# Mutating a minibinder against a DUF4157 domain protein

The target was a DUF4157 domain-containing protein from Actinomycetota, possibly a single domain of it: MRSLTADELARYPHVPEVDRGRARVVAVPRLTPGIAGMTLGRWILLRRGHEHDGDLLGHELVHVRQWRELGPIRFLRRYLGAYVRGRVRGLRHQDAYAAIPLEQEARALSGY

The starting design was an 80-residue minibinder: MDELLDQLEEFLESAEPENEEDRQMFRALRRYLRAFRRRYRRGRRGRRGRREADFEFLMVMLPIMTKLIEYLERLEAEAQ

Modelled complex:
């Protein structure tokens, strides 16, 4: 596991300093295909080979802020609730995932 | 939903905690998660079943994620 480097800290000025400073990156050998990153509170799990992808890291850092601001219960309710509602509406998995407002925010701020 | 559960199972399987107590905890969490996945699939039948399954999902996921976060916090403390 590691903290953000000085270059990484400077790259994401629209993510609050408190979130950038407390975030930790853990490289993992495997994640589900098609998913390169996952956020657990301040911990960012990145698939090996993607741990230096700056847009991916920026995406997960937005989630670190969202986790802090909402807390774990509200984050999970909003994230999973939106996905489930999309699936009930008949959206395919990728479309339901892309329609999650918390994902849309992370994508908009990071480009990933 | 299955992708998040797949990711958690993959992490629990691949992390390899150094001490036996944490390895036992990871095995227990994996067993618990698998049992939940069976119930979750059965519980999605009907509108009422879907709401109860979604609530149970939150109630199961929060303790698992808390245990994993606590584990990562301990690893960081030990590395310092």
């Amino acid at each position: 596991m590691r903290s953000l480097t000085a270059d990484e800290l400077a790259r994401y000025p629209h993510v609050p300093e408190v979130d950038r400073g407390r975030a930790r990156v853990v490289a993992v050998p495997r994640l589900t295909p098609g998913i390169a990153g996952m956020t657990l509170g301040r911990w960012i799990l990145l698939r090996r080979g993607h741990e230096h992808d700056g847009d991916l890291l920026g995406h997960e850092l937005v989630h670190v802020r969202q986790w802090r601001e909402l807390g774990p219960i509200r984050f999970l309710r909003r994230y999973l609730g939106a996905y489930v509602r999309g699936r009930v509406r008949g959206l395919r998995h990728q479309d339901a995932y892309a329609a999650i407002p918390l994902e849309q925010e992370a994508r908009a701020l990071s480009g990933y | 939903m299955d992708e998040l559960l797949d990711q958690l199972e993959e992490f629990l399987e691949s992390a390899e905690p150094e001490n036996e107590e944490d390895r036992q905890m990871f095995r227990a969490l994996r067993r618990y998660l698998r049992a939940f996945r069976r119930r979750y699939r059965r519980g999605r039948r009907g509108r009422r079943g879907r709401r109860e399954a979604d609530f149970e999902f939150l109630m199961v996921m929060l303790p698992i994620m808390t245990k994993l976060i606590e584990y990562l916090e301990r690893l960081e403390a030990e590395a310092q």

The site on the target spanned strands bearing Arg24, Val28, Leu40, Trp43 and Leu45, a loop including Pro29 to Thr32, and helices between Trp67 and Tyr97. All structures and binding outcomes here were computed, and none was measured. The starting design, which could not be placed on the target with confidence, served as the first lead.

## Candidate 1: p.Ser14Asp and p.Met65Ile

Binder Ser14 lay in helix 1 and Met65 in helix 3, and neither had a reliable partner yet. In this double variant, the binder's predicted hold on the target was stronger, and it became the current lead.

Asp14 packed against target Pro29 and Arg30 and formed a salt bridge with the arginine, while Ile65 met target Leu76. A charge pair and a hydrophobic contact plausibly anchored both helices, though their shares could not be separated.

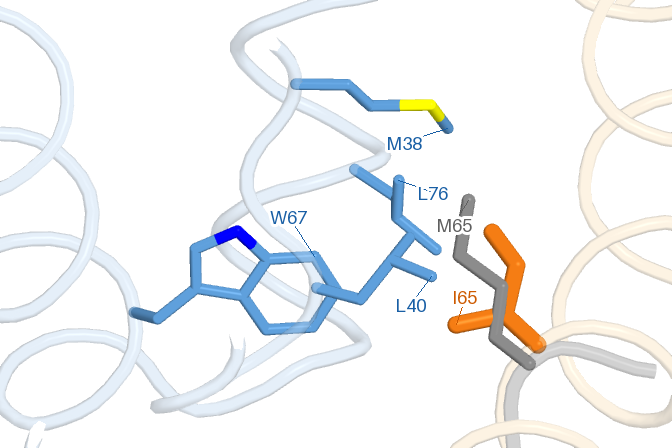
The p.Met65Ile mutation near target Met38, Leu40, Trp67 and Leu76, with the old side chain gray, the new one orange and target residues blue. Dashes in these pictures mark polar contacts in a single prediction; some don't hold up in repeat predictions, and the text doesn't count them.

## Candidate 2: p.Ile64Ala and p.Glu76Ala

In helix 3, binder Ile64 had no consistent partner. Glu76 lay against target Met1, Arg24 and Trp43 and formed salt bridges with Arg24 and Arg42. The modelled effect on binding was a severe impairment, and the lead stayed.

No dependable pose remained. Losing a carboxylate that served two arginines was the likelier cause, although Ile64 may have supported the binder's fold.

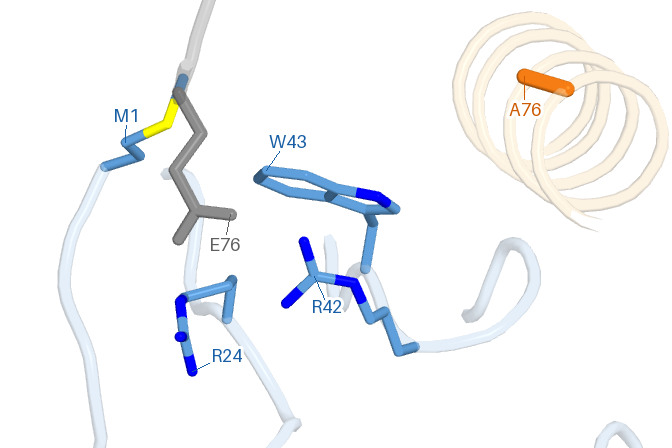
The p.Glu76Ala mutation, overlaid on the earlier pose, with target Met1, Arg24, Arg42 and Trp43.

## Candidate 3: p.Phe11Thr

Binder Phe11, in helix 1, rested on target Val28 and Leu45. Judged against the current lead, the mutation conferred greatly diminished predicted binding and was dropped.

The binder's position became uncertain. Threonine, short and partly polar, probably could not cover the hydrophobic strand surface as the ring had.

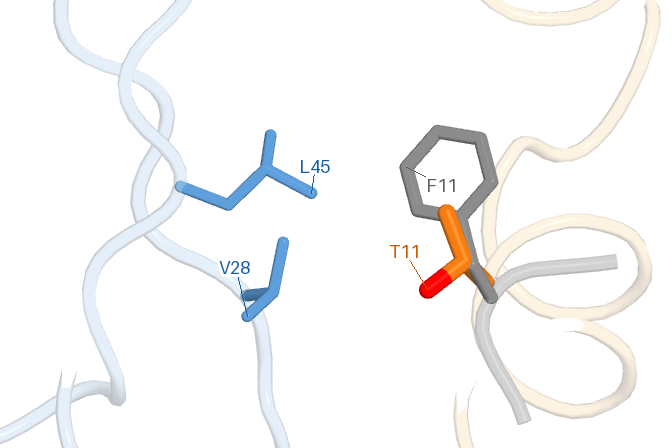
The p.Phe11Thr mutation, overlaid on the earlier pose, with target Val28 and Leu45.

## Candidate 4: p.Leu72Tyr

Binder Leu72, in helix 3, packed against target Trp43. For p.Leu72Tyr, the model expected binding to fall steeply, so the lead was kept.

No reliable placement emerged. The space beside the tryptophan may have matched leucine's shape too closely to accept a long, rigid ring.

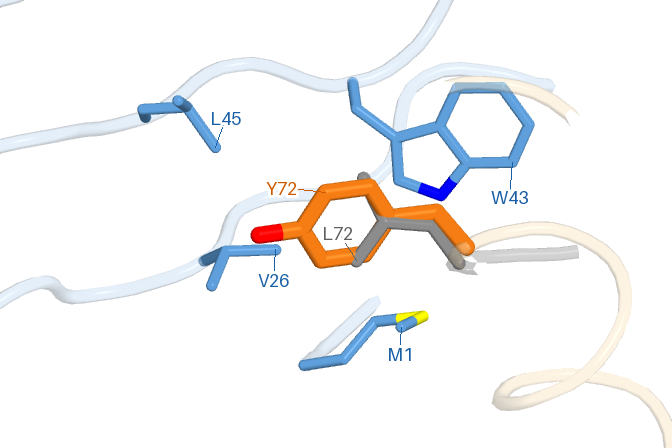
The p.Leu72Tyr mutation near target Met1, Val26, Trp43 and Leu45.

## Candidate 5: p.Ile69Val and p.Glu76Ala

Binder Ile69, in helix 3, touched target Leu40, while Glu76 bridged target Arg24 and Arg42 and lay against Met1 and Trp43. The predicted verdict was a badly impaired binder, and both mutations were discarded.

The pose again became unreliable. Two different pairs containing p.Glu76Ala had now done this, which implicated the lost salt bridges, although that mutation was never tested alone.

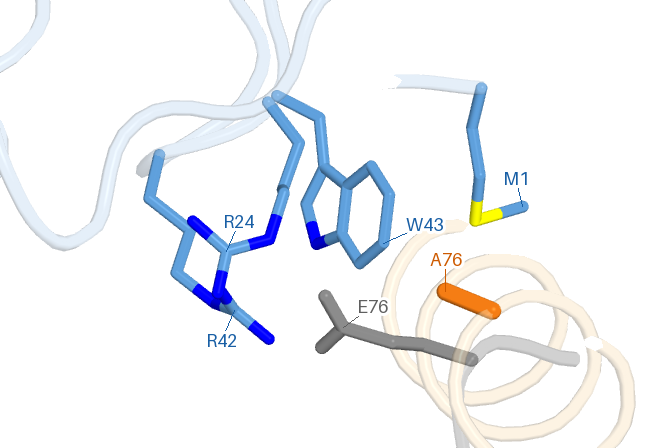
The p.Glu76Ala mutation, overlaid on the earlier pose, beside target Met1, Arg24, Arg42 and Trp43.

## Candidate 6: p.Thr66Leu

Binder Thr66, in helix 3, made no lasting contact with the target. In the p.Thr66Leu variant, the modelled hold was stronger, and it became the current lead.

Leu66 reached target Pro72, which binder Leu62 released. Binder Met1 gained packing and a backbone hydrogen bond with target Tyr83, and binder Asp6 met target Thr32 as Glu3 lost its backbone hydrogen bond there. Leucine's nonpolar reach and preference for helices may both have helped.

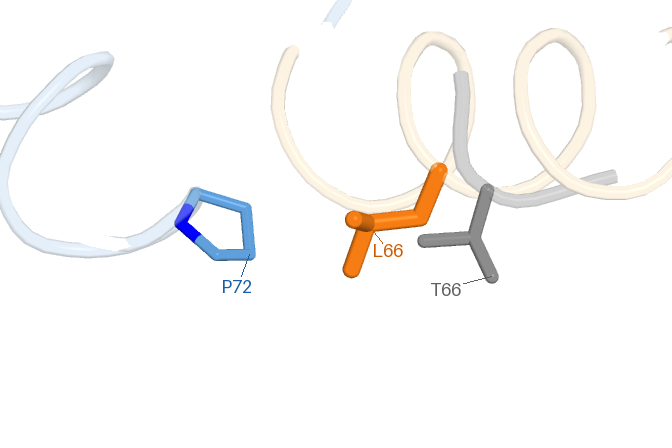
The p.Thr66Leu mutation beside target Pro72.

## Candidate 7: p.Asp14Gln and p.Ile69Glu

Binder Asp14 touched target Pro29 and paired with Arg30, while Ile69 sat against target Leu40 and Trp67. The computed result was a probable heavy impairment, and neither mutation was kept.

The model could no longer settle on a pose. One mutation removed a charge from a salt bridge and the other put a charge against hydrophobic residues, so either could have been responsible.

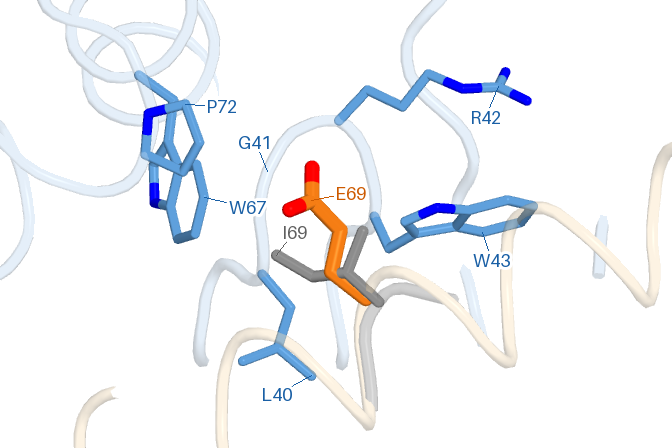
The p.Ile69Glu mutation near target Leu40, Gly41, Arg42, Trp43, Trp67 and Pro72.

## Candidate 8: p.Leu4Phe and p.Leu72Asp

Binder Leu4, in helix 1, only grazed target Ile35 and Leu80, and Leu72 lay on target Trp43. Relative to the current lead, the pair conferred far weaker predicted binding and was set aside.

The complex had no trustworthy arrangement. A short, charged aspartate seemed a poor substitute for leucine against an indole ring, but the phenylalanine's part was unresolved.

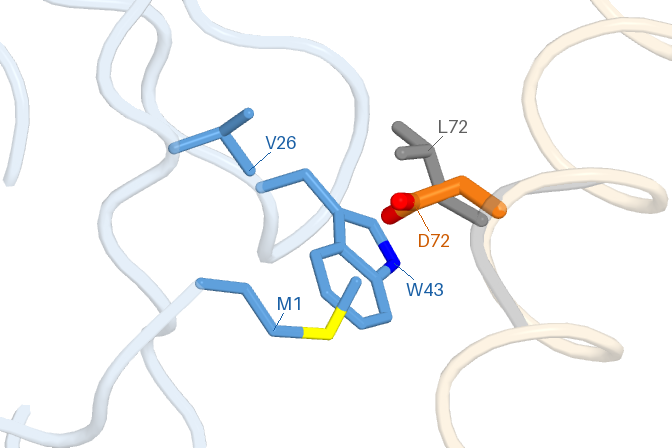
The p.Leu72Asp mutation, overlaid on the earlier pose, with target Met1, Val26 and Trp43.

## Candidate 9: p.Asp54Tyr

Binder Asp54, in helix 3, touched target Val84. For p.Asp54Tyr, the model expected binding to rise, and this candidate became the current lead.

Tyr54 kept the same partner, and binder Arg44 no longer sat close to the like-charged target Arg87. Less repulsion, or a ring against valine, may have helped, though the contacts offered only a partial explanation.

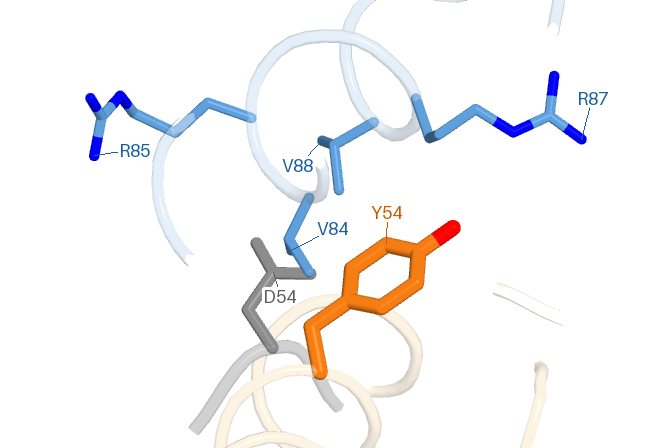
The p.Asp54Tyr mutation near target Val84, Arg85, Arg87 and Val88.

## Candidate 10: p.Asp14Asn

Binder Asp14 packed against target Pro29 and Arg30 and held the latter in a salt bridge. The verdict from modelling was an impaired binder, so aspartate stayed.

Asn14 kept no stable contact. Binder Glu13 also lost its bridge to target Arg30, while Glu10 took one up and gave up its hydrogen bond to the backbone of target Thr32. Because asparagine is nearly the same size as aspartate, the missing charge was the probable cause.

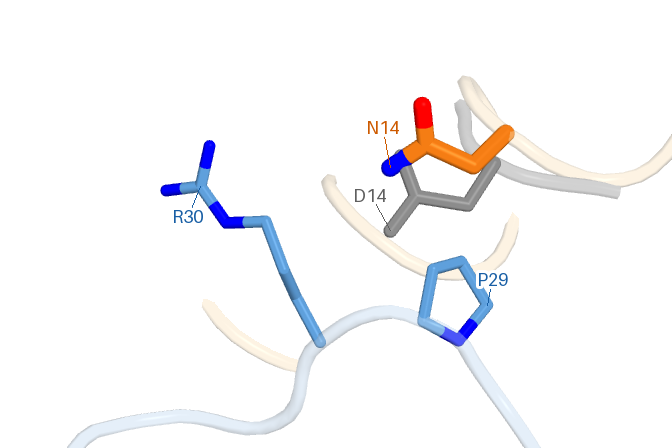
The p.Asp14Asn mutation beside target Pro29 and Arg30.

## Candidate 11: p.Leu62Ile

Binder Leu62, in helix 3, contacted target Ile73 and Leu76. With p.Leu62Ile, the binder's computed grip was stronger, making this the current lead.

Ile62 retained only target Leu76, and binder Met61 lost its packing with target Leu80. These contact changes did not explain the gain.

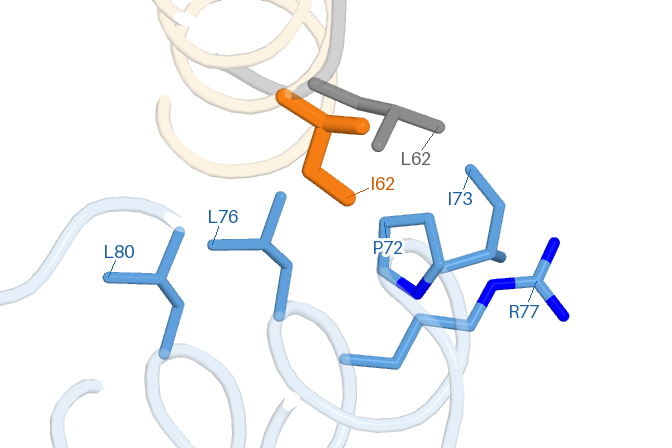
The p.Leu62Ile mutation near target Pro72, Ile73, Leu76, Arg77 and Leu80.

## Candidate 12: p.Leu4Ala and p.Tyr54Arg

Binder Leu4 now rested on target Tyr83, and Tyr54 on target Val84, Arg87 and Val88. The predicted effect on binding was a large impairment, and the lead was unchanged.

Ala4 had no regular partner, and Arg54 kept only Val84. Binder Gln7 and Glu10 each lost a hydrogen bond to target Thr32, although Glu3 gained one, and Gln7 left target Ile35. Shortening residue 4 may have loosened helix 1, while Arg54 may have been repelled by target Arg87.

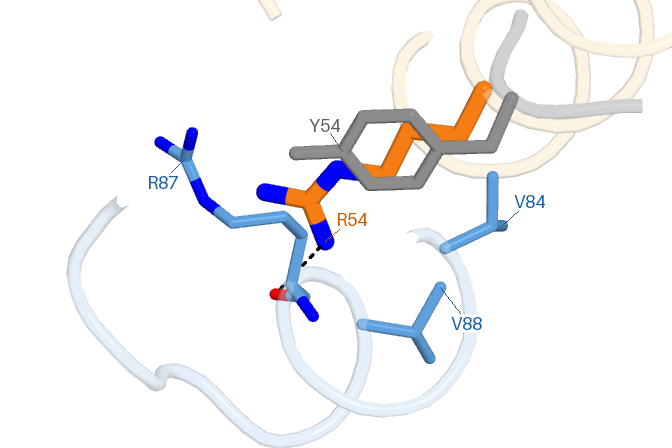
The p.Tyr54Arg mutation near target Val84, Arg87 and Val88.

## Candidate 13: p.Glu13Asp and p.Asp14Val

Binder Glu13 and Asp14, neighbors in helix 1, both formed salt bridges with target Arg30, and Asp14 also packed against it and Pro29. Compared with the current lead, the pair conferred diminished predicted binding and was not retained.

The shorter Asp13 merely brushed Arg30, and Val14 preserved the packing without the charge. Binder Glu10 traded its hydrogen bonds with target Thr32 for contact with Leu31. Packing apparently could not replace the lost polar interactions.

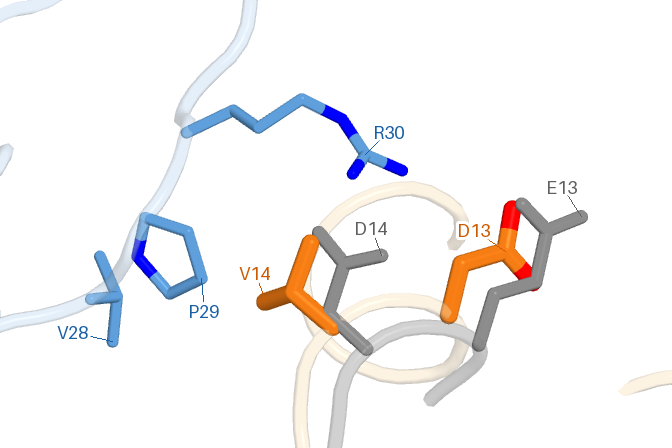
The p.Glu13Asp and p.Asp14Val mutations near target Val28, Pro29 and Arg30.

## Candidate 14: p.Glu10Thr and p.Tyr54Asp

Binder Glu10, in helix 1, lay against target Arg30 and hydrogen-bonded to Thr32, including its backbone. Tyr54 covered target Val84, Arg87 and Val88. For this pair, the model expected binding to hold about level, and the lead stayed.

Thr10 kept only Arg30, and Asp54 only Val84. Binder Met1 gained target Val84 but lost its hydrogen bond to Tyr83, while binder Gln7 left target Ile35 and Phe11 left target Val28. The contacts did not explain this tolerance, which suggested that tyrosine's earlier advantage depended on context.

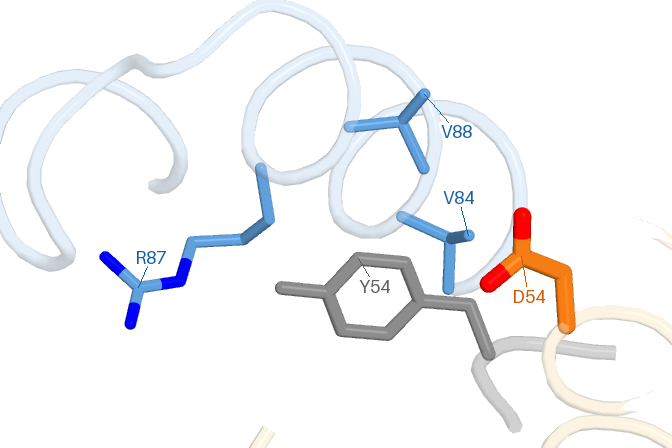
The p.Tyr54Asp mutation near target Val84, Arg87 and Val88.

## Candidate 15: p.Glu10Thr

This candidate changed only binder Glu10, which touched target Arg30 and hydrogen-bonded to Thr32. The predicted verdict was a roughly equivalent binder, and glutamate was retained.

Thr10 still packed against Arg30, while binder Gln7 and Phe11 again lost target Ile35 and Val28, respectively. Glu10's hydrogen bonds seemed dispensable, perhaps because water could satisfy the same groups.

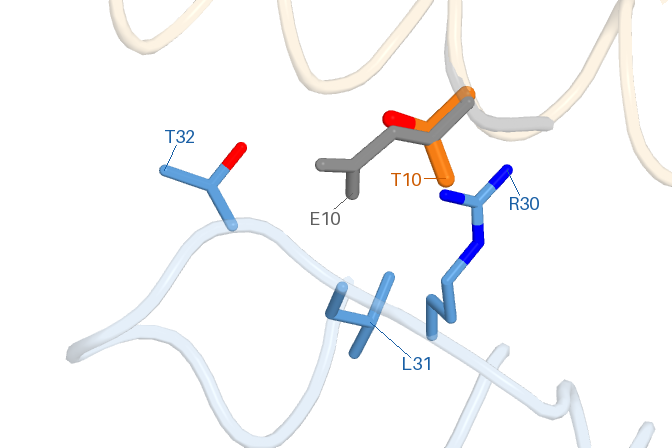
The p.Glu10Thr mutation beside target Arg30, Leu31 and Thr32.

## Candidate 16: p.Leu66Glu and p.Ile69Val

Binder Leu66 now packed against target Leu76, and Ile69 against target Leu40 and Trp67. In this variant, the predicted hold was weaker, and both mutations were dropped.

Glu66 only skimmed target Ile73. Val69 kept Leu40 but lost Trp67, which binder Ile65 picked up. Both mutations reduced hydrophobic coverage, a likely cost that could not be assigned to either alone.

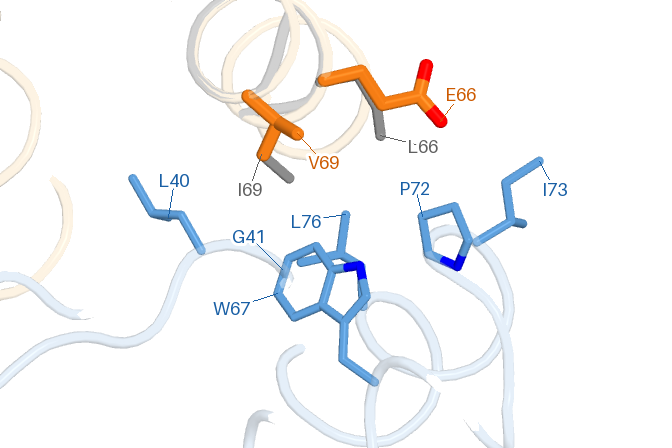
The p.Leu66Glu and p.Ile69Val mutations near target Leu40, Gly41, Trp67, Pro72, Ile73 and Leu76.

## Candidate 17: p.Leu72Val

Binder Leu72 still lay against target Trp43. The modelled effect of p.Leu72Val was a severe impairment of binding, so leucine stayed.

No convincing pose survived, even though valine is also hydrophobic. Together with the tyrosine result, this suggested that the position needed leucine's particular length and shape.

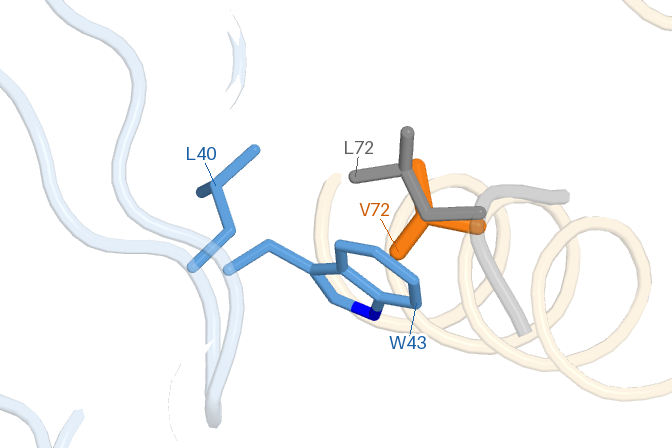
The p.Leu72Val mutation near target Leu40 and Trp43.

## Candidate 18: p.Met61Ser and p.Leu66Tyr

In helix 3, binder Met61 made slight contact with target Leu80, and Leu66 packed against target Leu76. Set against the current lead, the pair conferred much weaker predicted binding and was discarded.

Ser61 still grazed Leu80, while Tyr66 lay on target Pro72 instead of Leu76. Such small changes did not account for so large a drop. A poorly fitting ring or a helix weakened by serine remained possible.

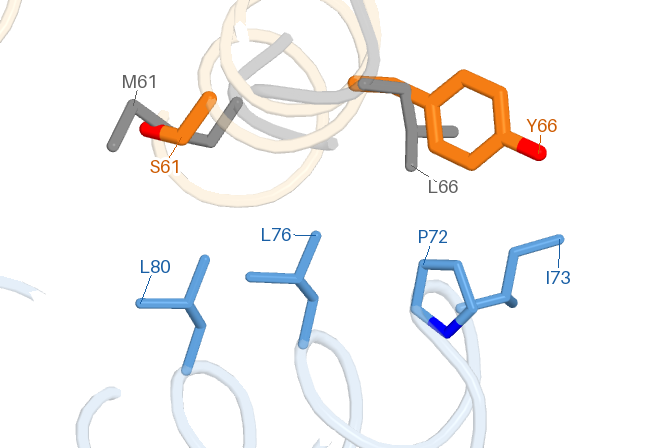
The p.Met61Ser and p.Leu66Tyr mutations near target Pro72, Ile73, Leu76 and Leu80.

## Candidate 19: p.Leu4Met and p.Leu58Pro

Binder Leu4 touched target Tyr83, and Leu58, in helix 3, touched target Leu80. For this pair, the model expected binding to rise, and both mutations were carried forward.

Met4 reached target Tyr83 and Tyr97, and Pro58 met target Leu80 and Val84. Binder Met61 regained Leu80, while Tyr54 and Phe57 left Val84. Flexible methionine often suits aromatic neighbors. Proline usually disrupts helices but may have reseated this one, and neither mutation could be credited separately.

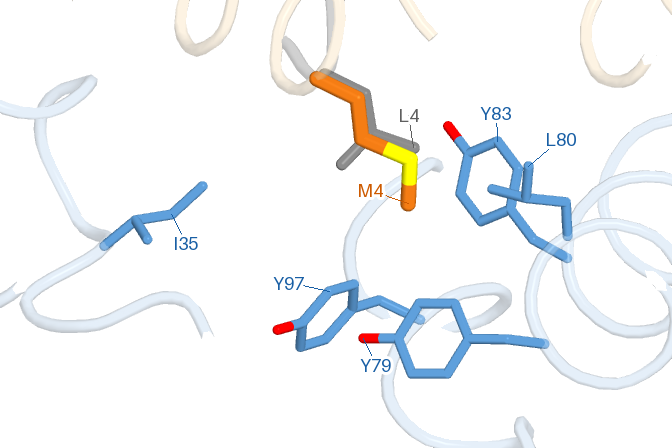
The p.Leu4Met mutation near target Ile35, Tyr79, Leu80, Tyr83 and Tyr97.

## The resulting design

Candidate 19 was the best overall, with a confidently modelled interface and far better predicted binding than the start. It carried p.Leu4Met, p.Ser14Asp, p.Asp54Tyr, p.Leu58Pro, p.Leu62Ile, p.Met65Ile and p.Thr66Leu.

Its sequence was: MDEMLDQLEEFLEDAEPENEEDRQMFRALRRYLRAFRRRYRRGRRGRRGRREAYFEFPMVMIPIILKLIEYLERLEAEAQ

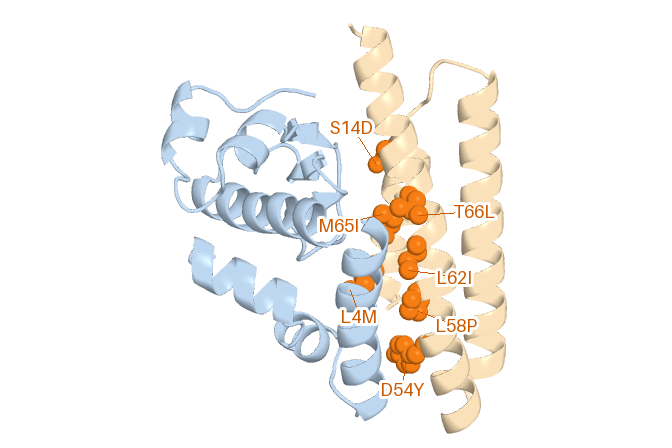
The final complex, with the target pale blue, the binder pale orange and side chains that differ from the start shown as orange spheres.

## What the target wanted from a binder

The predictions favored acidic side chains facing the target's arginines: binder Glu13 and Asp14 at Arg30, and binder Glu76 at Arg24 and Arg42. Binder Glu73 also paired with Arg42 but was never varied.

They also favored closely fitted hydrophobic residues, most clearly binder Phe11 on target Val28 and Leu45, and binder Leu72 on target Trp43. Along helix 3, the preferred set was Ile62 and Ile65 on target Leu76, Leu66 on target Pro72, and Ile69 on target Leu40 and Trp67. Binder Met4 and Pro58 were supported only as a pair. Position 10 tolerated threonine, and tyrosine's advantage at 54 was not consistent.

The predictions argued against removing the charge at binder position 14, shrinking Phe11 or changing the size of Leu72. Less directly, since the evidence came from paired mutations, they disfavored alanine at 4 or 76, arginine at 54, and acidic residues at the hydrophobic positions 66, 69 and 72.